# Side-chain changes in a minibinder against a Herbidospora STAS domain

An aspartate lying between two nearby cysteines marks this site on a STAS domain-containing protein from Herbidospora. The binder is a helical chain of 72 residues. All structures and binding effects described here are predicted by computation, and none is measured.

Target sequence: MNSITRDPGRELSDVAVPRQLSVRFLPVGAQTVVAVVDGELDLYTAPLLEATLLPLPAKGVRRIVVDARGLRFCDVCGFRSLSEINDMVAGHGSELVIARPNRGLRRIATLVQELYPAARSQPIRIQP

Starting binder: MRRLTKAEEEELSDYLLEYLRRKIRRMPEEAIEEYAERMMRANLEPLGVSDETYRRFVERFKELAEEVLEER

The two are predicted to dock like this:
Amino acid sequence: MNSITRDPGRELSDVAVPRQLSVRFLPVGAQTVVAVVDGELDLYTAPLLEATLLPLPAKGVRRIVVDARGLRFCDVCGFRSLSEINDMVAGHGSELVIARPNRGLRRIATLVQELYPAARSQPIRIQP
Amino acid sequence: MRRLTKAEEEELSDYLLEYLRRKIRRMPEEAIEEYAERMMRANLEPLGVSDETYRRFVERFKELAEEVLEER
Repeated sequence: MNSITRDPGRELSDVAVPRQLSVRFLPVGAQTVVAVVDGELDLYTAPLLEATLLPLPAKGVRRIVVDARGLRFCDVCGFRSLSEINDMVAGHGSELVIARPNRGLRRIATLVQELYPAARSQPIRIQP
Repeated sequence: MRRLTKAEEEELSDYLLEYLRRKIRRMPEEAIEEYAERMMRANLEPLGVSDETYRRFVERFKELAEEVLEER
């Protein structure tokens, strides 16, 4: 609501589309965090996930477990964002793994990783 | 790098359209076209789909949007 008025230069879809993703952290071990995600990962929510996870290596986090039990939807764009995050954190000495994916996320992950080998410079580990 | 099979195209289409149906039900009518265009481009371009595949997806979405708007 609002105390912030709509910016006239913003795209209509930027203000009309609900952004339904939340992330909370559970520290586990010395350099491991679990990122519990809830909601939907798509074009509009991926920036939140990126902003939340990319700073973690600089904070000393070396293993990021994305707990996807509450992730109700993930499309091609959403999974590519996860792949990009995976590549970037690996470049800083951290790893990312997805835990507890639903069937849709598993199918999107398989499809993207088979069709786009460049997105597999370090394939995301997905736990059963 | 391989291409989508027909079965994969249909599975992806059904998956994405079901999601889009849910999202546009609550969306202002004037935002639907822009939202759909962005979502389709963001999901289909990474897969390297042909222009024909893209057009078929757009046609299915337009039918879906008409159905959703009639339900309102």

Each mutant is built from, and compared with, the incumbent, meaning the best design so far. Changed residues always belong to the binder.

## Ala42 to Val

Ala42, in the second helix, rests against target Cys77. The mutant ties with the incumbent in silico. Valine also reaches target Leu43, but the extra contact brings no evident gain.

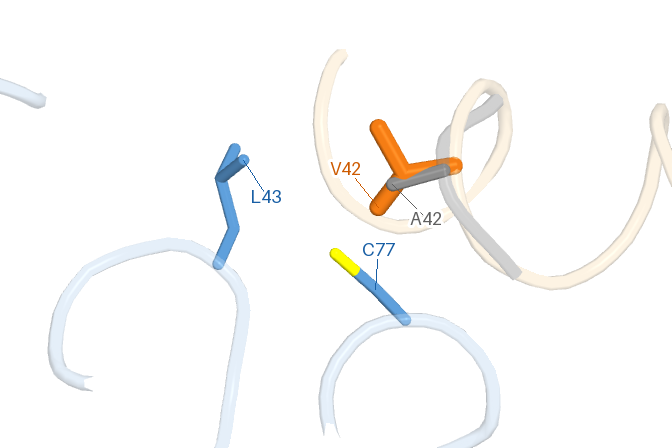
Ala42 to Val beside target Leu43 and Cys77, with the old side chain gray, the new one orange and target residues blue. Each close-up shows one of several predicted models, with close polar atoms joined by dashes; the text counts only contacts that most of the models share.

## Tyr19 to Glu

Tyr19, in the first helix, hydrogen-bonds to target Glu40 and Asp42 and lies against Phe73. By the model, the mutant is about as likely to bind. Glutamate keeps the Phe73 contact but loses both bonds and brings like charge near Glu40, a cost that surprisingly does not show.

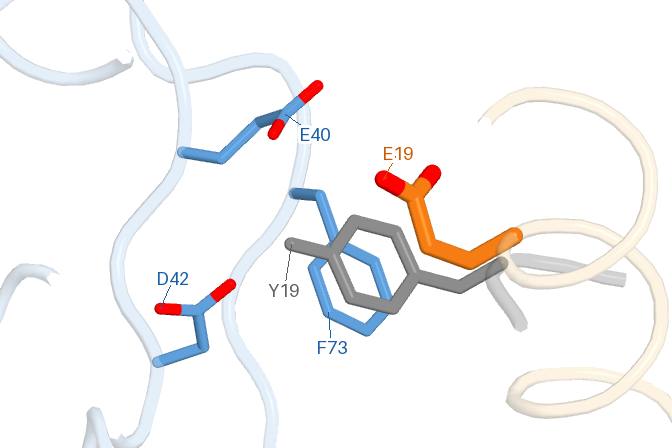
Tyr19 to Glu with target Glu40, Asp42 and Phe73.

## Lys23 to Arg and Ala31 to Val

Lys23 forms a salt bridge with target Glu40 and bonds to the Pro18 backbone, while Ala31 meets target Leu12. Together the changes make little difference in silico. Arginine keeps the backbone bond and switches its bridge to target Asp42, and valine adds target Ala16.

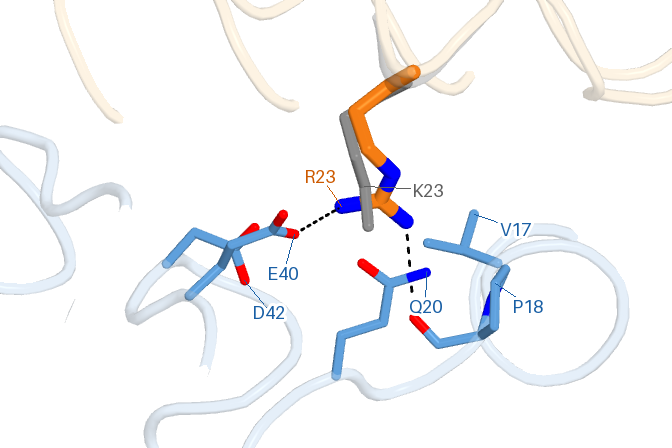
Lys23 to Arg with target Val17, Pro18, Gln20, Glu40 and Asp42.

## Leu64 to Met

Leu64, in the third helix, has no lasting contact with the target. The mutant outperforms in silico and becomes the incumbent. Methionine makes no lasting contact either, so the interface does not explain the gain.

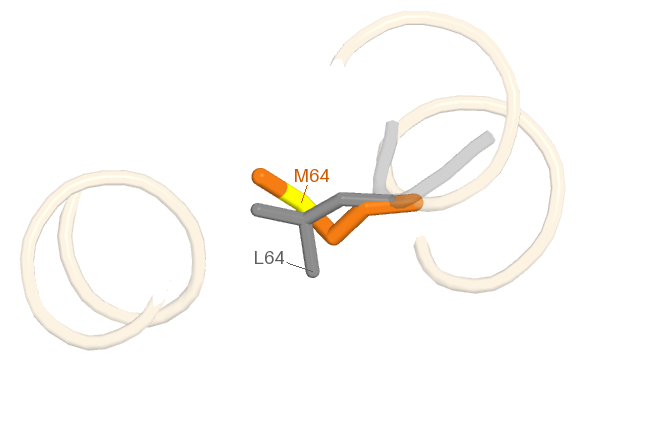
Leu64 to Met, with no target residue near enough to draw.

## Leu4 to Phe

Leu4, in the N-terminal loop, leans on target Leu115. The model finds this mutant less likely to bind. Phenylalanine touches target Leu111 as well as Leu115, so lost contact is not the explanation; the rigid ring may simply fit less comfortably.

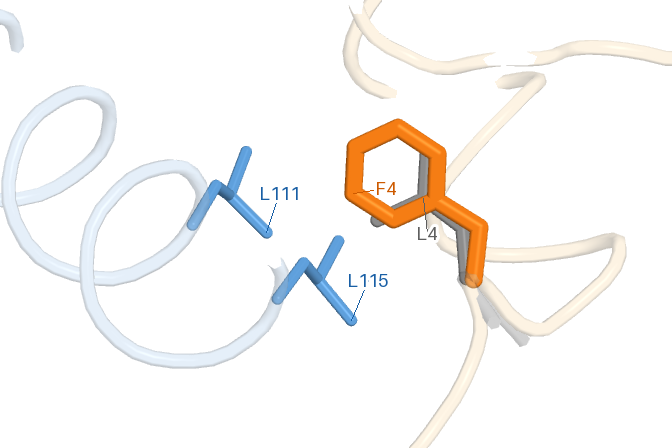
Leu4 to Phe with target Leu111 and Leu115.

## Arg38 to Met

Arg38, in the second helix, pairs with target Asp14 and lies along Tyr44. The mutant underperforms in silico. Methionine touches only target Leu43, and losing the charge that complements Asp14 is the probable cost.

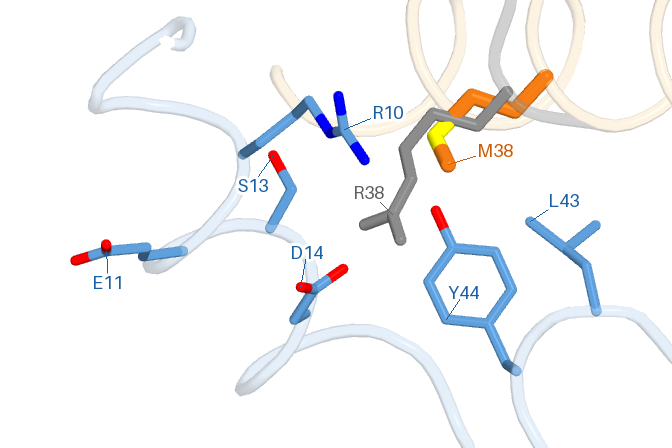
Arg38 to Met with target Arg10, Glu11, Ser13, Asp14, Leu43 and Tyr44.

## Leu47 to Met

Leu47, at the end of the second helix, contacts target Val76 and Leu115. This mutant is more likely to bind, by the model, and takes over as incumbent. Methionine keeps both contacts and adds target Leu111 and Val112. Its longer, flexible chain seems to fill this hydrophobic patch more completely.

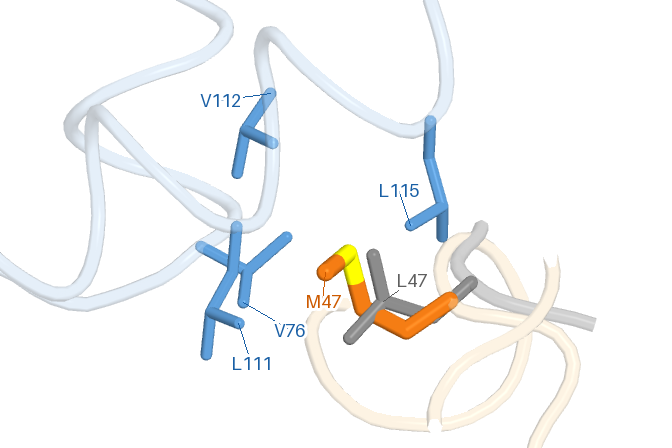
Leu47 to Met with target Val76, Leu111, Val112 and Leu115.

## Met47 to Ala

Met47 spans target Val76, Leu111, Val112 and Leu115. In silico, the mutant underperforms by a wide margin. Alanine only grazes Leu115, presumably leaving the patch unfilled.

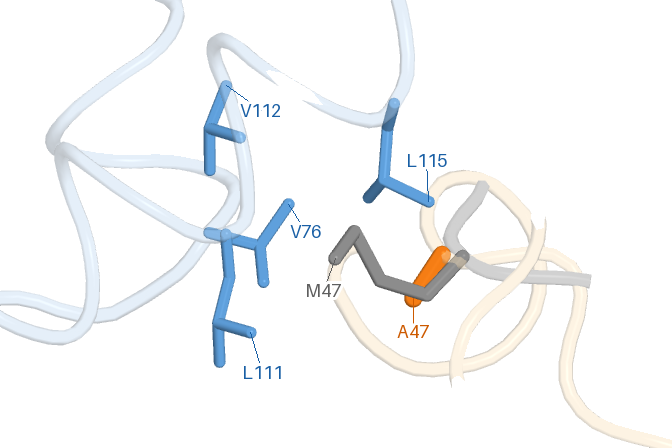
Met47 to Ala with target Val76, Leu111, Val112 and Leu115.

## Leu20 to Met and Tyr54 to Lys

Neither Leu20, in the first helix, nor Tyr54, in the third, touches the target consistently. The double mutant outperforms in silico, and both changes are carried forward. The new residues also stay off the target, although binder Glu34 gains contacts with target Glu11 and Leu12. The effect may be indirect and cannot be assigned to either change.

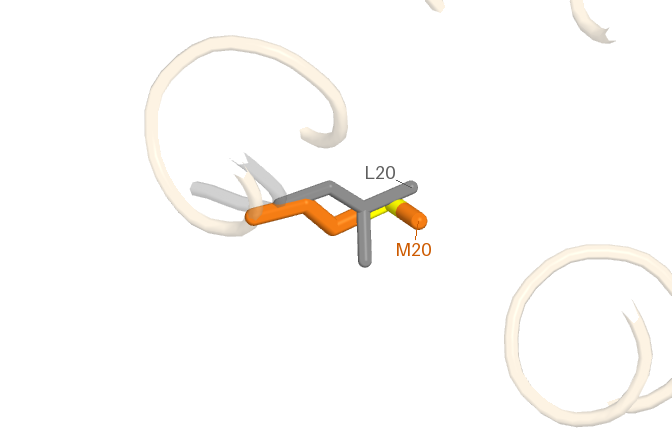
Leu20 to Met, with no target residue within drawing range.

## Glu8 to Ser and Met39 to Lys

Glu8 forms a salt bridge with target Arg107 and touches Leu111, close to the like-charged Glu114. Met39 brushes target Leu43 and Asp75. By the model, the mutant is less likely to bind. Serine loses the bridge and most of the Leu111 contact, while lysine pairs with target Asp42 and Asp75. Either the losses at position 8 or the cost of desolvating a lysine could be responsible.

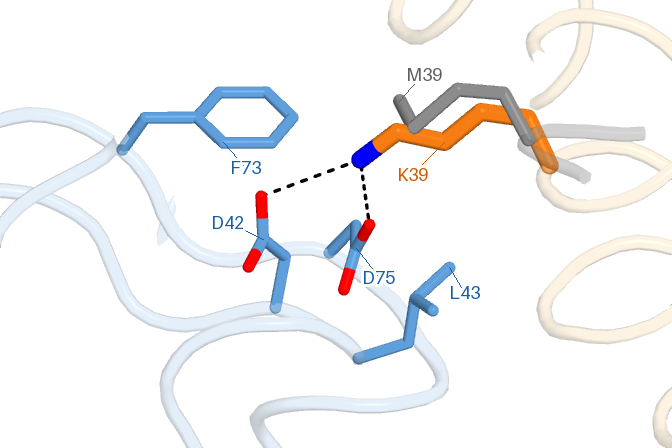
Met39 to Lys with target Asp42, Leu43, Phe73 and Asp75.

## Glu30 to Arg

Glu30, early in the second helix, only skims target Leu12. Reversing its charge leaves performance in silico about level. Arginine finds no regular partner, consistent with a peripheral position.

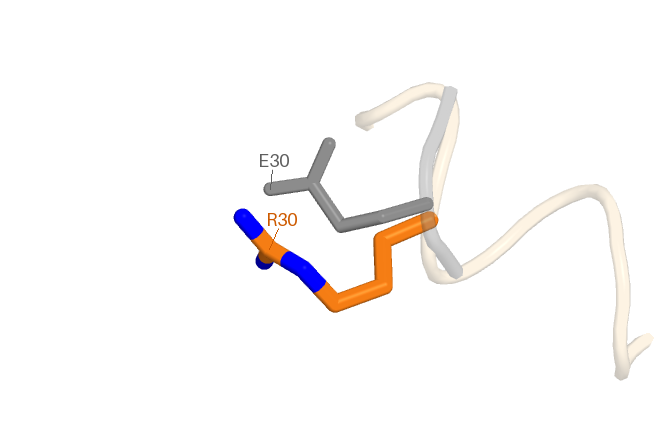
Glu30 to Arg, with no target residue close enough to show.

## Glu34 to Lys

Glu34 bonds to the backbone of target Leu12 and Ser13 and sits against the like-charged target Glu11. The mutant is roughly as likely to bind, by the model. Lysine makes no persistent contact, so relief from repulsion may offset the lost bonds.

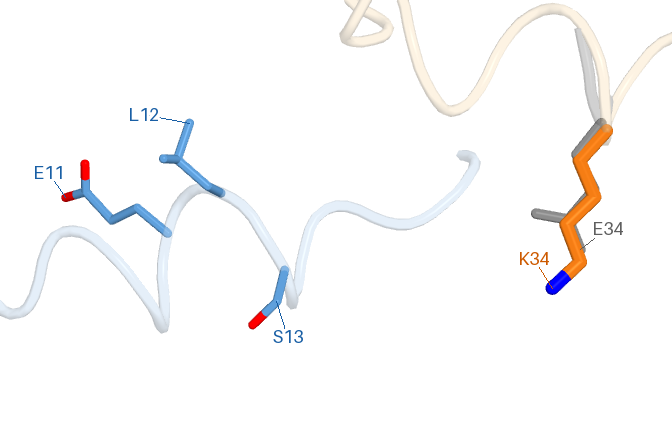
Glu34 to Lys with target Glu11, Leu12 and Ser13.

## Asn43 to Tyr

Asn43, in the second helix, hydrogen-bonds to target Asp75 and to the backbone of Val76 and Cys77. The model rates the mutant far less likely to bind. Tyrosine lies against target Phe73, Asp75 and Ile108 without those bonds, and the binder shifts position. The ring is probably too large to take the place of the compact amide.

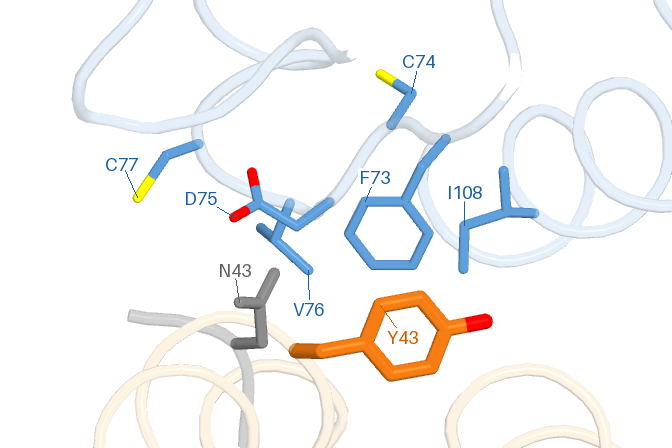
Asn43 to Tyr with target Phe73, Cys74, Asp75, Val76, Cys77 and Ile108.

## Tyr19 to Phe

Tyr19 bonds through its hydroxyl to target Glu40 and Asp42, with its ring against Glu40 and Phe73. The mutant holds even in silico. Phenylalanine retains the ring contacts alone, which suggests, as glutamate did, that the hydrogen bonds are dispensable.

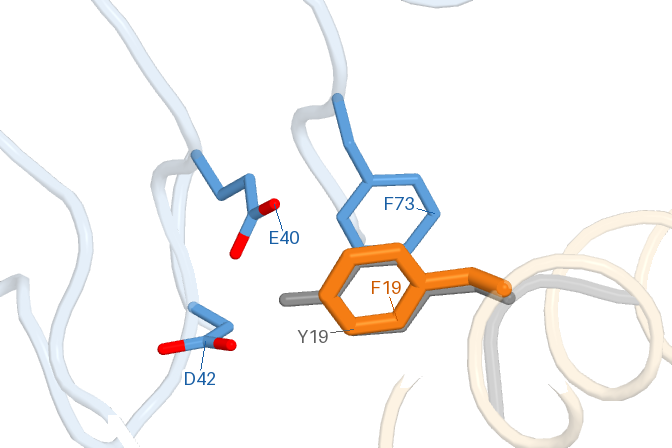
Tyr19 to Phe with target Glu40, Asp42 and Phe73.

## Ala31 to Val and Met47 to Ile

Ala31 touches target Leu12, and Met47 covers target Val76, Leu111, Val112 and Leu115. The modelled likelihood of binding hardly moves. Valine adds target Ser13 and Ala16. Isoleucine gives up Leu111 and Val112 but gains Tyr116, including a backbone hydrogen bond. Gains and losses may balance, though the two changes cannot be separated.

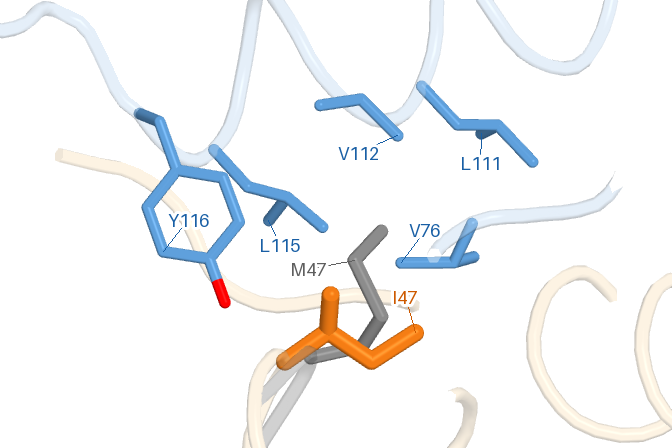
Met47 to Ile with target Val76, Leu111, Val112, Leu115 and Tyr116.

## Asn43 to Ile

The Asn43 amide links target Asp75 with the Val76 and Cys77 backbone. This mutant underperforms severely in silico, and the model cannot place it reliably on the target. Isoleucine is near asparagine in size but has no polar group, which suggests that the hydrogen bonds themselves matter.

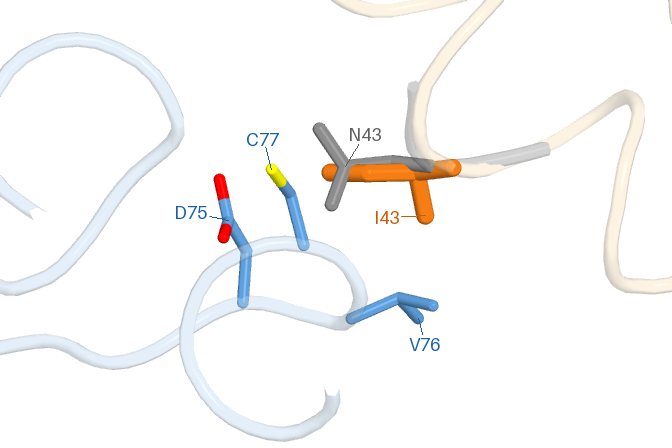
Asn43 to Ile, overlaid on the incumbent's pose, with target Asp75, Val76 and Cys77.

## Glu34 to His

Glu34 lies against target Glu11 and Leu12 and bonds to the backbone of Leu12 and Ser13. The mutant matches the incumbent in silico. Like lysine, histidine keeps no stable contact, so these interactions appear to contribute little on balance.

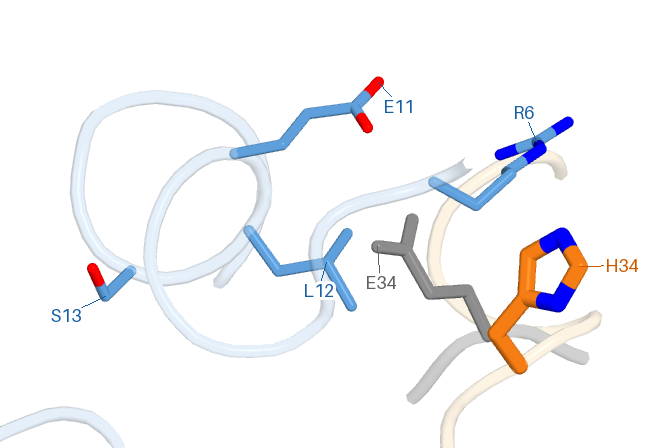
Glu34 to His with target Arg6, Glu11, Leu12 and Ser13.

## Glu8 to Gln and Tyr15 to Leu

Glu8 pairs with target Arg107 and touches Leu111. Tyr15, also in the first helix, fits against target Phe73, Cys74, Gly104 and Ile108 and bonds to the Cys74 backbone. The mutant is less likely to bind, by the model. Glutamine keeps only Leu111, and leucine only Ile108. The lost salt bridge, the lost tyrosine contacts or both may account for the decline.

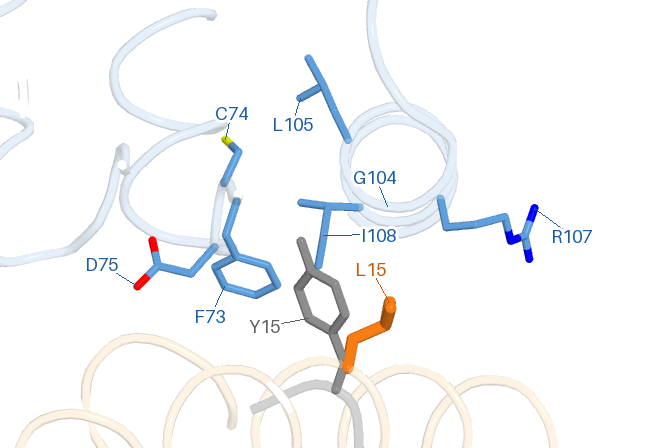
Tyr15 to Leu with target Phe73, Cys74, Asp75, Gly104, Leu105, Arg107 and Ile108.

## The final design and what the target favors

The best design carries Leu20 to Met, Leu47 to Met, Tyr54 to Lys and Leu64 to Met. It greatly outperforms the starting binder in silico, and its interface is predicted with confidence.

Final binder: MRRLTKAEEEELSDYLLEYMRRKIRRMPEEAIEEYAERMMRANLEPMGVSDETKRRFVERFKEMAEEVLEER

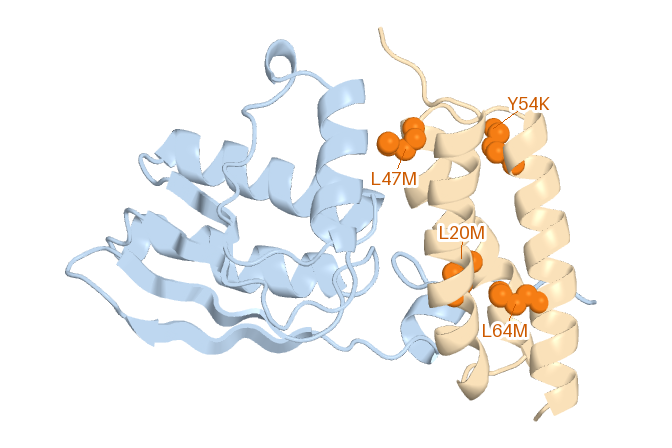
The final complex, with the target pale blue, the binder pale orange and side chains that differ from the start as orange spheres.

The predictions favor an interface built on binder positions 43 and 47. Position 43 calls for asparagine, whose small amide bonds to target Asp75 and the adjoining backbone; aromatic or branched hydrophobic replacements are best avoided. Position 47 calls for a sizeable hydrophobic side chain against target Val76, Leu111, Val112 and Leu115. Methionine improves on leucine there, isoleucine is tolerated alongside Val31, and alanine appears much too small.

Around these positions, the model prefers arginine at 38, opposite target Asp14, and leucine over phenylalanine at 4. Keeping Glu8 opposite target Arg107, keeping Tyr15 beside target Phe73 and avoiding lysine at 39 also look prudent, although that evidence comes only from double mutants.

Positions 19, 23, 30, 31, 34 and 42 accept the changes tried, and extra contacts among them bring no predicted gain. Three of the four retained changes make no lasting contact with the target, so the predictions also reward attention to the binder beyond its interface.